The binder, an antibody Fv, covered three neighbouring features of a GNAT family N-acetyltransferase: a helix rich in acidic side chains, a loop presenting proline and threonine, and a strand running into a second loop, a stretch that carries two arginines.

Target sequence: MAALSFSPLRFSPQEIAEVVDLYTSNPEYCRAAGEYDPEDIRADRVEADLREESGTEGCEVLLARDARRQLVGLLCLLDRHPTDGQPWIGLLMVHGNSHRKGIGRLLANLVEERFRSEGRDGIRLAVLENNPAALAFWSSLGWQEIDRRADRQHGRPCIVMHKQLT

Starting Fv: VH: EVQLVQSGAEVKKPGSSVKVSCKASGGTFRNVEFSWVRQAPGQGLEWMGAIVPTTGVPNYAQKFQGRVTITADESTSTAYMELSSLRSEDTAVYYCARQPVHYNVLEYWGQGTLVTVSS VL: NFMLTQPHSVSESPGKTVTISCTRSSGRIGRENVQWYQQRPGSAPTTVIYEGNKRPSGVPDRFSGSIDSSSNSASLTISGLKTEDEADYYCQSTKGRSFILIFGGGTKLTVL

The predicted pose of the binder on its target:
């Protein structure tokens, strides 16, 4: 069983370099999301965006590391979404070198269990409509579509998914 | 046509509370979010917080956390903002504004309510 | 929280063009996250631009909005200035996933 640990992003130069490498290892996601040029992931832009996330009330930016302390994932979690009051996964990105090793499923399960242990009834996220692989992934984990709308931050067409935690 | 009608002007003493109402008509009270924005004399616009009436979930600016309470009553199509522990610096025009849920634009605005806090 | 910085005042003659800037202090400014409001004295604000460059019904096409990613700023441009355009103008954006709304300090436009 893979042993994963979470820690908050503390914005050291080393951590920022690792996060930039993680984004760079996910070029198809970067193209779909449209937030970064997959050929030129700029550290100053990534740091600025994650500082905004981390500085937001109820938001956490977490690094996920394996037993060898390699960065395998980046998570942005929101404790209470201002529209529905539910916890949300804002981002779950697995390092490209860790794809197809069950890390995404493991990270998702750990987040679900955390919120379940806190007594939360459900959890939500949005999948970009132009990312059918992500839709298939979350559907395979028992998440269900509840709405379709543009995301509020960037106006991108999204599918809102929900999982009951009872 | 959507209209937002606010309660009348108020004069308050320091240390007291004020509760401003905002009644919506001419549209749905569902799938919308109501914001409260204030403007001190000669000053700019300052967002205080918002509520989604169908969920009852408020969202507050940090500056007002602990002093502001925003609520909504679906049955009367009315949003409320209550500000406690009033100070002279709270003298302002208080606006309610409506936005579609999931959008960032304050599409419709009330007429404003002047709250004067004087010792 | 980030700040949105606007010039305190701008002035220009009727028929001319004015541009009002709105610079975001941290995080990336986004077209979909920028609104512009006009406020005449004694009145509530009204929307003149939303989502960076869109106009509500009834707003003349001489009002336009743009985003400059390199300077991390938005701009409101008013061409063919009319005396009725004299007002205060506020930009507004949103903070991350908390969706806290932040206003710029406002710009007083004088049409001479």
């Amino acid at each position: 069983m893979a042993a994963l640990s979470f820690s908050p992003l503390r914005f050291s130069p080393q951590e920022i370099a690792e996060v930039v490498d993680l984004y760079t290892s996910n070029p198809e996601y970067c193209r779909a999301a449209g937030e970064y040029d997959p050929e030129d992931i700029r550290a100053d832009r990534v740091e600025a965006d994650l500082r905004e996330e981390s500085g937001t009330e109820g938001c956490e930016v977490l690094l996920a590391r394996d037993a060898r302390r390699q960065l395998v994932g980046l998570l942005c979690l929101l404790d209470r979404h201002p529209t529905d009051g539910q916890p949300w996964i804002g981002l779950l990105m697995v390092h490209g070198n860790s794809h197809r090793k069950g890390i995404g499923r493991l990270l998702a399960n750990l987040v679900e269990e955390r919120f379940r242990s806190e007594g939360r009834d459900g959890i939500r996220l949005a999948v970009l409509e132009n990312n059918p692989a992500a839709l298939a992934f979350w559907s395979s984990l028992g998440w269900q579509e509840i709405d379709r709308r543009a995301d509020r931050q960037h106006g991108r067409p999204c599918i809102v998914m929900h999982k009951q935690l009872t | 046509e959507v209209q937002l009608v606010q309660s009348g002007a108020e004069v308050k003493k320091p240390g007291s509370s004020v509760k401003v109402s905002c009644k919506a008509s001419g549209g749905t009270f569902r799938n919308v979010e109501f914001s409260w924005v204030r403007q001190a004399p000669g000053q700019g616009l300052e967002w205080m917080g918002a509520i989604v009436p169908t969920t009852g979930v408020p969202n507050y600016a940090q500056k007002f956390q602990g002093r502001v309470t925003i609520t909504a009553d679906e049955s009367t199509s009315t949003a409320y903002m209550e500000l406690s522990s009033l100070r002279s610096e709270d003298t302002a025009v208080y606006y309610c504004a409506r936005q579609p849920v999931h959008y960032n634009v304050l599409e419709y605005w009330g007429q404003g309510t002047l709250v004067t806090v004087s010792s | 929280n980030f700040m949105l910085t606007q010039p305190h005042s701008v002035s220009e003659s009727p028929g001319k063009t004015v541009t009002i800037s709105c610079t975001r202090s941290s995080g990336r400014i986004g077209r979909e996250n920028v609104q512009w409001y006009q406020q005449r004295p004694g009145s509530a604000p009204t929307t003149v631009i939303y989502e960076g460059n869109k106009r509500p019904s009834g707003v003349p096409d001489r009002f336009s909005g743009s985003i400059d990613s390199s300077s991390n700023s938005a701009s409101l441009t008013i061409s063919g200035l009319k005396t009725e355009d004299e007002a205060d103008y506020y930009c507004q954006s949103t903070k991350g996933r908390s969706f806290i709304l932040i206003f710029g300090g406002g710009t007083k436009l004088t049409v001479l």

All structures and binding outcomes here were computed, not measured. Numbering is sequential along each chain. H: and L: mark the binder's heavy and light chains, and target residues have no prefix. Each candidate was built on, and compared with, the best design so far, the incumbent.

## Candidate 1: L:G27N

In CDR-L1, L:Gly27 only grazed Glu52 on the acidic helix. Our model suggested that L:G27N severely hindered recognition of the target. The variant could not be placed with confidence, leaving no contacts to interpret. The loop may need glycine's backbone freedom, or may lack room for a side chain.

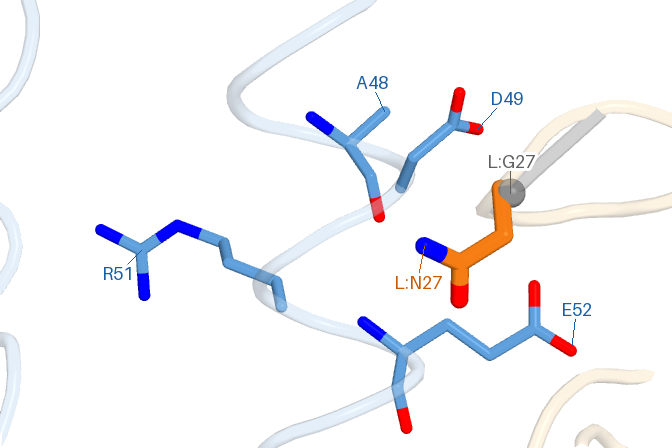
L:G27N laid onto the earlier pose near Ala48, Asp49, Arg51 and Glu52, with the old residue gray, the new one orange and the target blue. Each close-up shows one of several predicted models, with close polar atoms joined by dashes; the text counts only contacts that most of the models share.

## Candidate 2: L:E32N

Further along CDR-L1, L:Glu32 rested against His154 and Gly155. For L:E32N, the model expected binding to rise, and this became the incumbent. The asparagine stayed against Gly155 and hydrogen-bonded to the Arg152 backbone, although H:Thr55 lost its bond to the Thr83 backbone. An amide can donate a hydrogen bond where a carboxylate cannot, which probably suited this stretch of main chain.

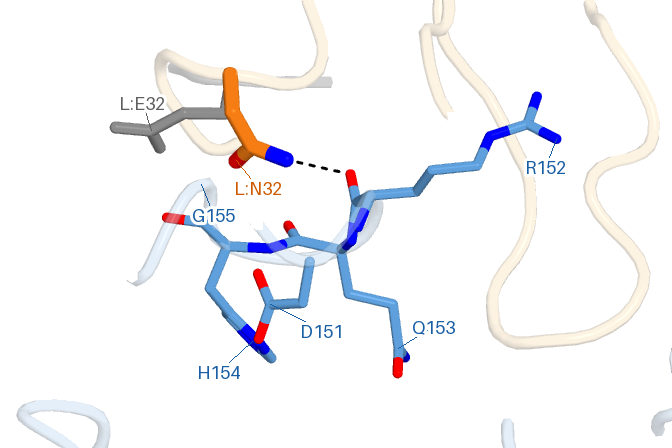
L:E32N beside the target segment from Asp151 to Gly155.

## Candidate 3: H:Y103S and L:F99Y

H:Tyr103 in CDR-H3 bonded to Arg152 through its own backbone, while L:Phe99 in CDR-L3 lay against His81, Pro82 and Arg152. With H:Y103S and L:F99Y in place, the binder was predicted to outperform the incumbent, and both were kept.

The serine scarcely reached Arg152. The new tyrosine retained the ring's contacts, added Thr83 and hydrogen-bonded to His81. H:Thr55 regained its bond and H:Val57 met Thr83 and Asp84, while H:His102 left Thr83. A closer fit around that loop may explain the gain, but neither change can be credited alone.

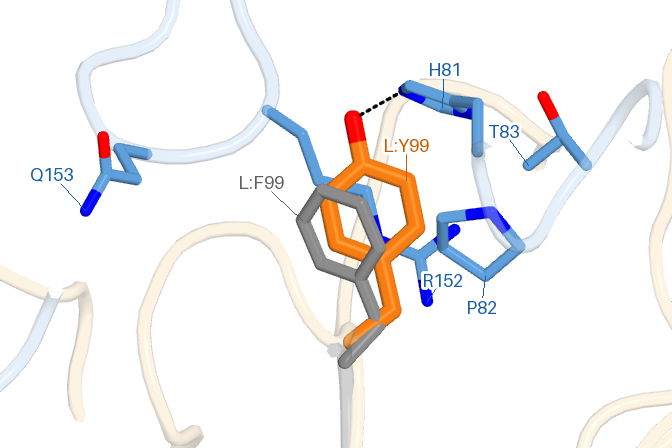
L:F99Y among His81, Pro82, Thr83 and Arg152.

## Candidate 4: H:R30S and H:Q99G

H:Arg30 in CDR-H1 had no consistent partner, and H:Gln99 in CDR-H3 just brushed Arg152. With H:R30S and H:Q99G, modelled binding was about the same as for the incumbent, which stayed. Neither replacement made a lasting contact, so the original side chains probably contributed little.

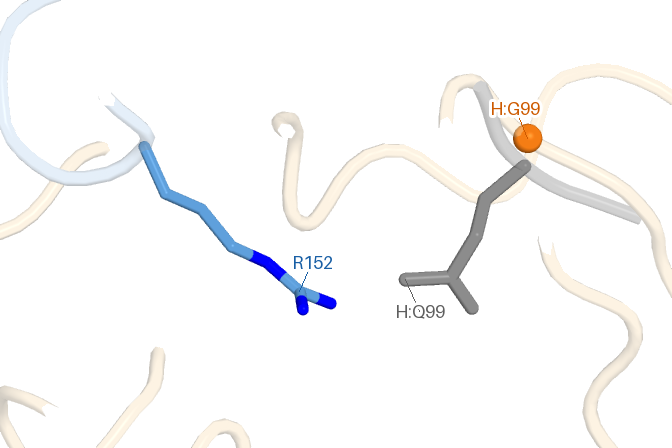
H:Q99G near Arg152.

## Candidate 5: H:N104Q

H:Asn104 in CDR-H3 lay against Arg152 and hydrogen-bonded to it. Our model suggested that L-shaped or not, H:N104Q hindered recognition, and it was dropped. Glutamine still touched Arg152 but bonded to its backbone instead. Elsewhere, L:Arg31 gained contact with His154 and L:Lys95 came away from Glu52. The extra methylene probably carried the amide past its best position.

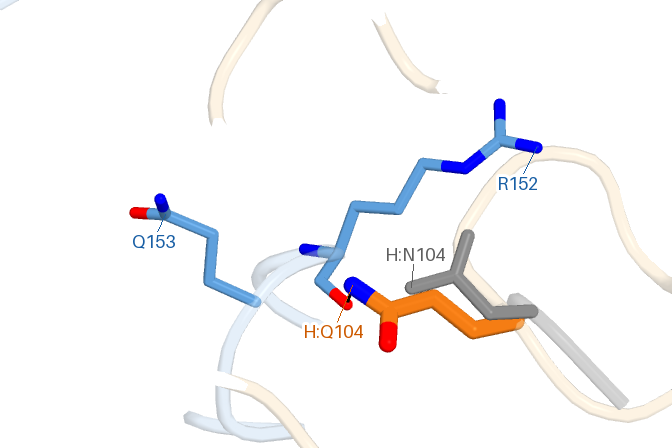
H:N104Q beside Arg152 and Gln153.

## Candidate 6: H:S103Q and L:N33S

H:Ser103 sat at the edge of contact with Arg152, and L:Asn33 in CDR-L1 hydrogen-bonded to the Gln153 backbone. For H:S103Q with L:N33S, the model expected binding to fall, so neither was kept.

The glutamine added no contact, and L:Ser33 only skimmed Arg152 and Gln153. H:Val57 also left Thr83 and Asp84, and L:Arg31 lost its salt bridge to Asp49. Serine may be too short to replace the asparagine's bond, though the pairing leaves the cause open.

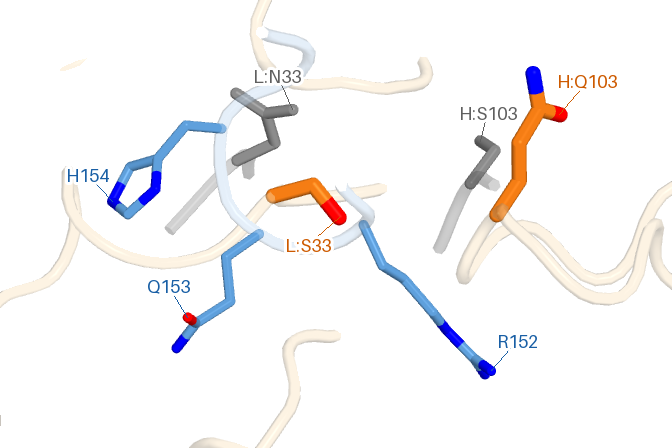
L:N33S and H:S103Q around Arg152, Gln153 and His154.

## Candidate 7: H:V52T and L:Y99R

H:Val52 in CDR-H2 leaned on Thr83, while L:Tyr99 bonded to His81 and touched Pro82, Thr83 and Arg152. With H:V52T and L:Y99R, the binder was predicted to fall far short of the incumbent, and no reliable pose emerged. Repulsion between the new arginine and Arg152 is plausible, but so is a penalty for making the valine's contact polar.

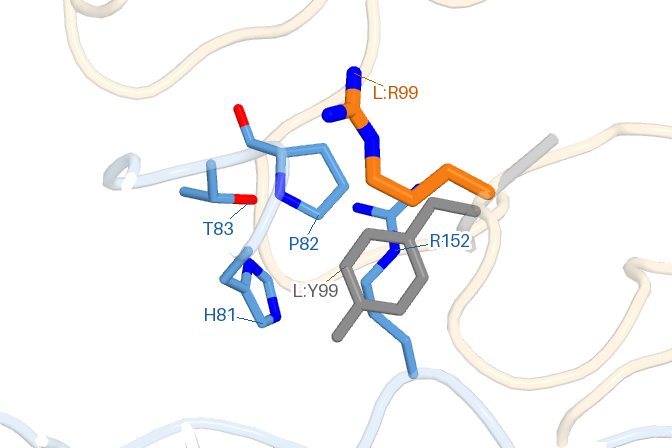
L:Y99R with His81, Pro82, Thr83 and Arg152.

## Candidate 8: H:P58K and L:R31G

H:Pro58 in CDR-H2 hardly reached Pro82, whereas L:Arg31 in CDR-L1 formed salt bridges with Asp49 and Glu53 and bonded through its backbone to His154. With H:P58K and L:R31G, computed binding was weaker than for the incumbent, and the pair was set aside.

Glycine held none of those contacts. The H:Lys58 backbone bonded to Arg80, and the heavy chain gained contacts at Pro82 and Thr83. Losing the positive charge facing the acidic helix probably outweighed these additions.

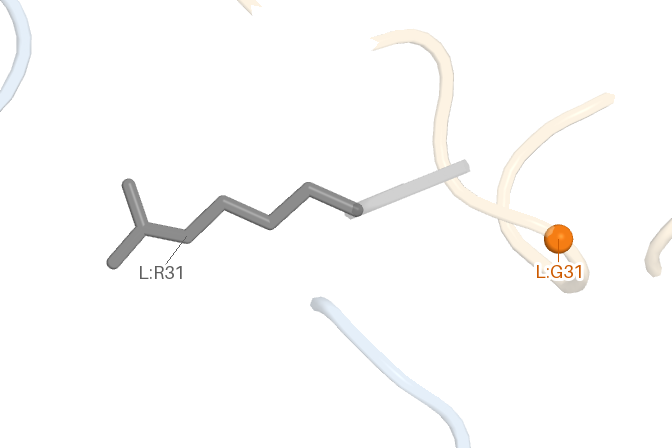
L:R31G, with the old binder laid onto the new pose and no target residue close enough to draw.

## Candidate 9: H:E33D and H:V52R

H:Glu33 in CDR-H1 formed a salt bridge with Arg152, and H:Val52 sat on Thr83. Our model suggested that H:E33D with H:V52R impaired recognition, so the incumbent stood.

Aspartate preserved the bridge. The arginine touched and hydrogen-bonded to Thr83, but brought its charge close to Arg149 and Arg152, while L:Arg31 lost some contact with Asp49. Repulsion seems the likeliest cause, although the shorter acid was not tested separately.

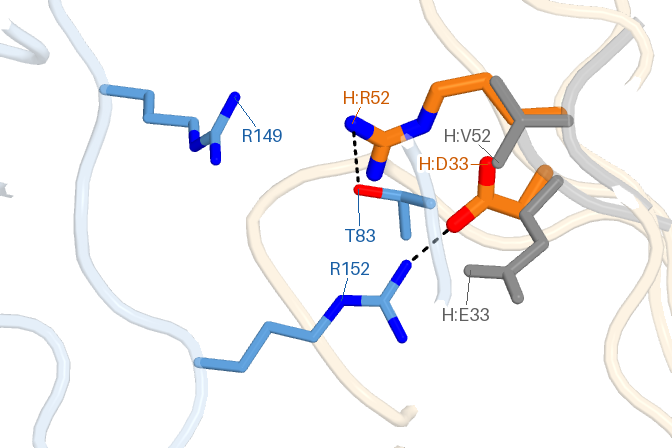
H:V52R and H:E33D near Thr83, Arg149 and Arg152.

## Candidate 10: H:T55H and L:R28W

H:Thr55 in CDR-H2 bonded to the Thr83 backbone. L:Arg28 in CDR-L1 formed a salt bridge with Asp49 while lying against the like-charged Arg45. For H:T55H with L:R28W, the model expected binding to fall steeply, and both were discarded.

Histidine bonded to the backbones of Thr83 and Asp84, but H:Val57 lost contact with both. Tryptophan lay on Arg45 and offered Asp49 a neutral hydrogen bond. The missing salt bridge and valine contacts may have mattered, but they do not readily explain so large a drop.

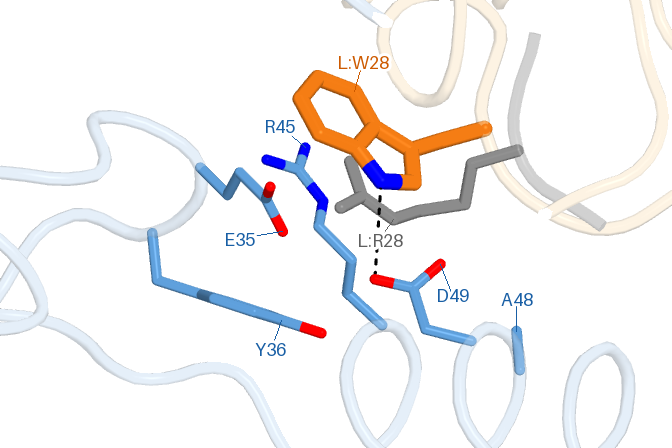
L:R28W with Glu35, Tyr36, Arg45, Ala48 and Asp49.

## Candidate 11: H:N59W

H:Asn59 in CDR-H2 rested on Pro82. With H:N59W, the binder was predicted to underperform the incumbent. The indole covered both Pro82 and Thr83, but H:Val101 lost its contacts with Thr83 and Arg152, and L:Arg97 no longer lay against Glu53. The bulk may have pushed neighbouring loops out of place.

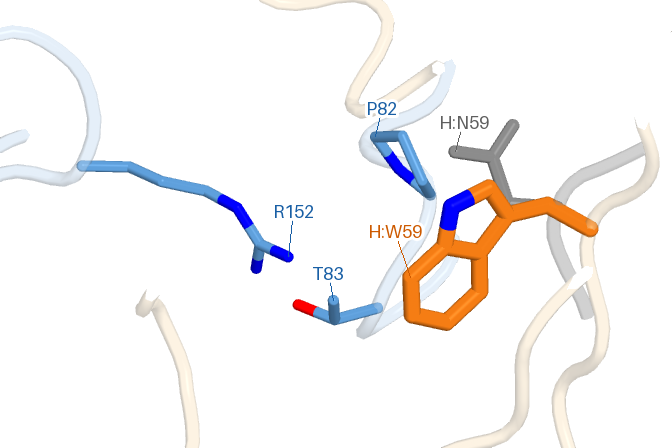
H:N59W beside Pro82, Thr83 and Arg152.

## Candidate 12: H:H102D

H:His102 in CDR-H3 lay against Arg149. With H:H102D, predicted binding was stronger than for the incumbent, and the change was carried forward. Aspartate kept that contact, reached Ala150 and hydrogen-bonded to its backbone. That bond and a negative charge in a basic neighbourhood probably helped, although this structure showed no salt bridge from the aspartate.

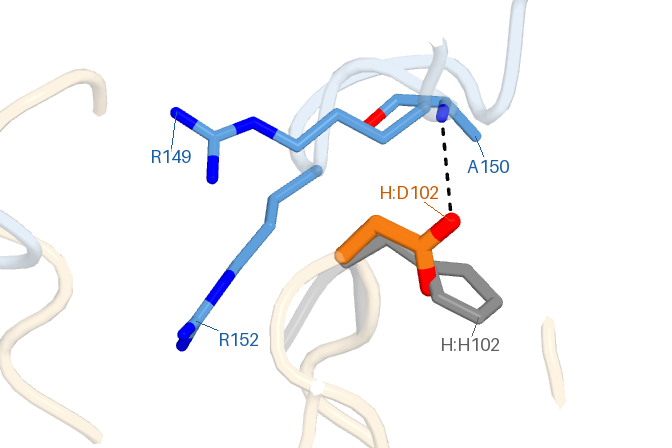
H:H102D with Arg149, Ala150 and Arg152.

## Candidate 13: L:T94A and L:Y99G

In CDR-L3, L:Thr94 had no regular target contact, while L:Tyr99 now rested on His81, Pro82 and Arg152. Our model suggested that L:T94A with L:Y99G enhanced recognition, making this the incumbent.

Alanine likewise found no partner, and glycine only grazed Arg152. However, H:Asp102 left Ala150 to touch Thr83 and form salt bridges with Arg149 and Arg152, while H:Val101 lost its backbone bond to Arg152. Removing the ring may have let the charges settle together, a benefit unavailable before the aspartate was present. The alanine's share cannot be separated out.

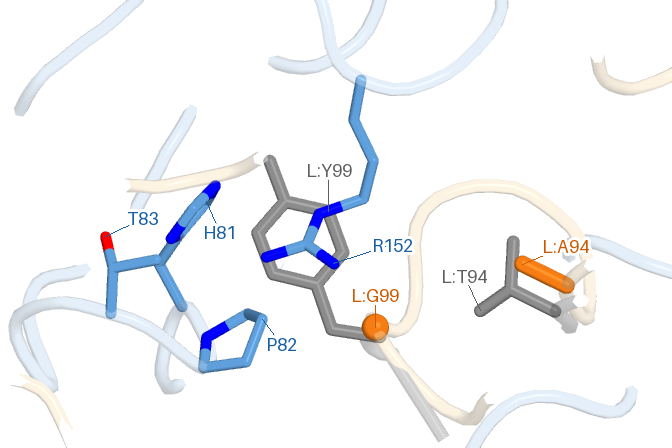
L:Y99G and L:T94A with His81, Pro82, Thr83 and Arg152.

## Candidate 14: H:P58V and L:R31K

H:Pro58 still only brushed Pro82, while L:Arg31 now paired with Glu35, Asp49, Glu52 and Glu53. For H:P58V with L:R31K, the model expected binding to hold, and the incumbent was retained.

Lysine kept the backbone bonds to Gln153 and His154 but formed a salt bridge only with Glu53. The H:Val58 backbone bonded to Arg80, and H:Asn59 gained bonds to Arg80 and Pro82. Either a positive charge was sufficient, or the heavy-chain gains offset a loss.

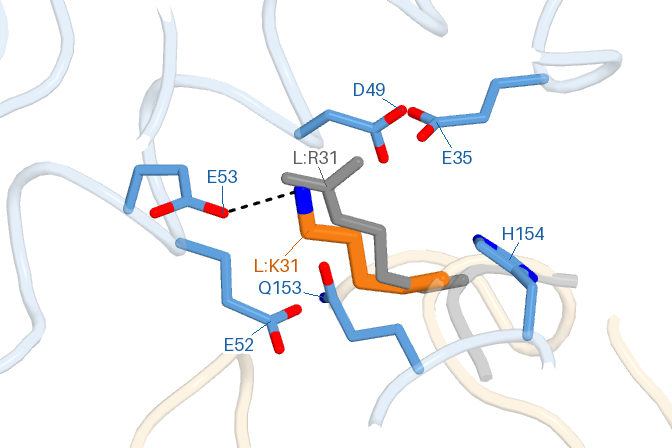
L:R31K among Glu35, Asp49, Glu52, Glu53, Gln153 and His154.

## Candidate 15: L:R97F

L:Arg97 in CDR-L3 formed a salt bridge with Glu53 and bonded to the Gly90 backbone. With L:R97F, computed binding was about level with the incumbent's, and the change was not adopted. The ring lay against Glu53 and Gln153, and L:Arg31 lost its bridge to Glu52. Packing apparently made up for the lost polar interactions.

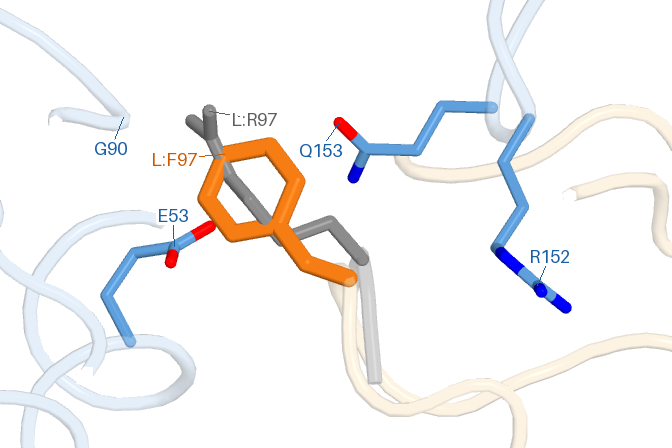
L:R97F with Glu53, Gly90, Arg152 and Gln153.

## The best design and what the predictions favored

Candidate 13 was the best overall, with a confidently modelled interface and predicted binding far better than the starting Fv's. It differed from the start by H:H102D, H:Y103S, L:E32N, L:T94A and L:F99G, the last by way of tyrosine.

Final Fv: VH: EVQLVQSGAEVKKPGSSVKVSCKASGGTFRNVEFSWVRQAPGQGLEWMGAIVPTTGVPNYAQKFQGRVTITADESTSTAYMELSSLRSEDTAVYYCARQPVDSNVLEYWGQGTLVTVSS VL: NFMLTQPHSVSESPGKTVTISCTRSSGRIGRNNVQWYQQRPGSAPTTVIYEGNKRPSGVPDRFSGSIDSSSNSASLTISGLKTEDEADYYCQSAKGRSGILIFGGGTKLTVL

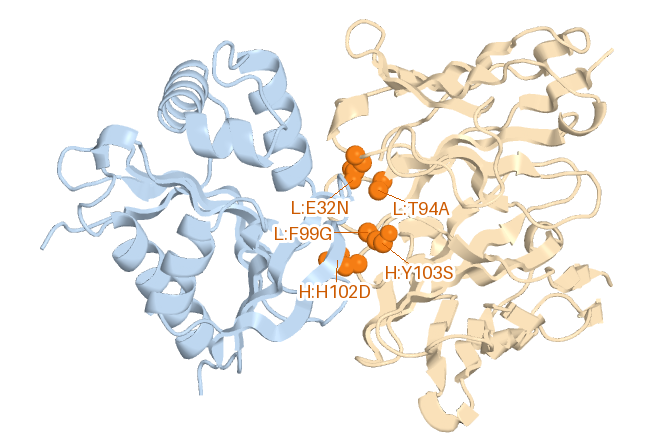
The final complex, with the target pale blue, the binder pale orange and side chains that differ from the start as orange spheres.

The predictions favored a binder that met each charged patch with the opposite charge. H:Glu33 and H:Asp102 supplied acids to Arg152, and the aspartate also reached Arg149. Short amides at H:Asn104, L:Asn32 and L:Asn33 suited the loop from Arg152 to His154. The acidic helix was met by L:Arg24, L:Arg28, L:Arg31, L:Lys95 and L:Arg97, with lysine tolerated at L:31 in a paired change and phenylalanine at L:97. The loop around Thr83 favored the compact side chains of H:Val52, H:Thr55, H:Val57 and H:Asn59, and L:99 needed no ring in the final setting.

The predictions argued against replacing L:Gly27 with asparagine, lengthening H:Asn104 or putting tryptophan at H:59. Less certainly, because the changes came in pairs, they disfavored arginine at H:52 or L:99 near the target's own arginines, and removing the positive charge at L:28 or L:31.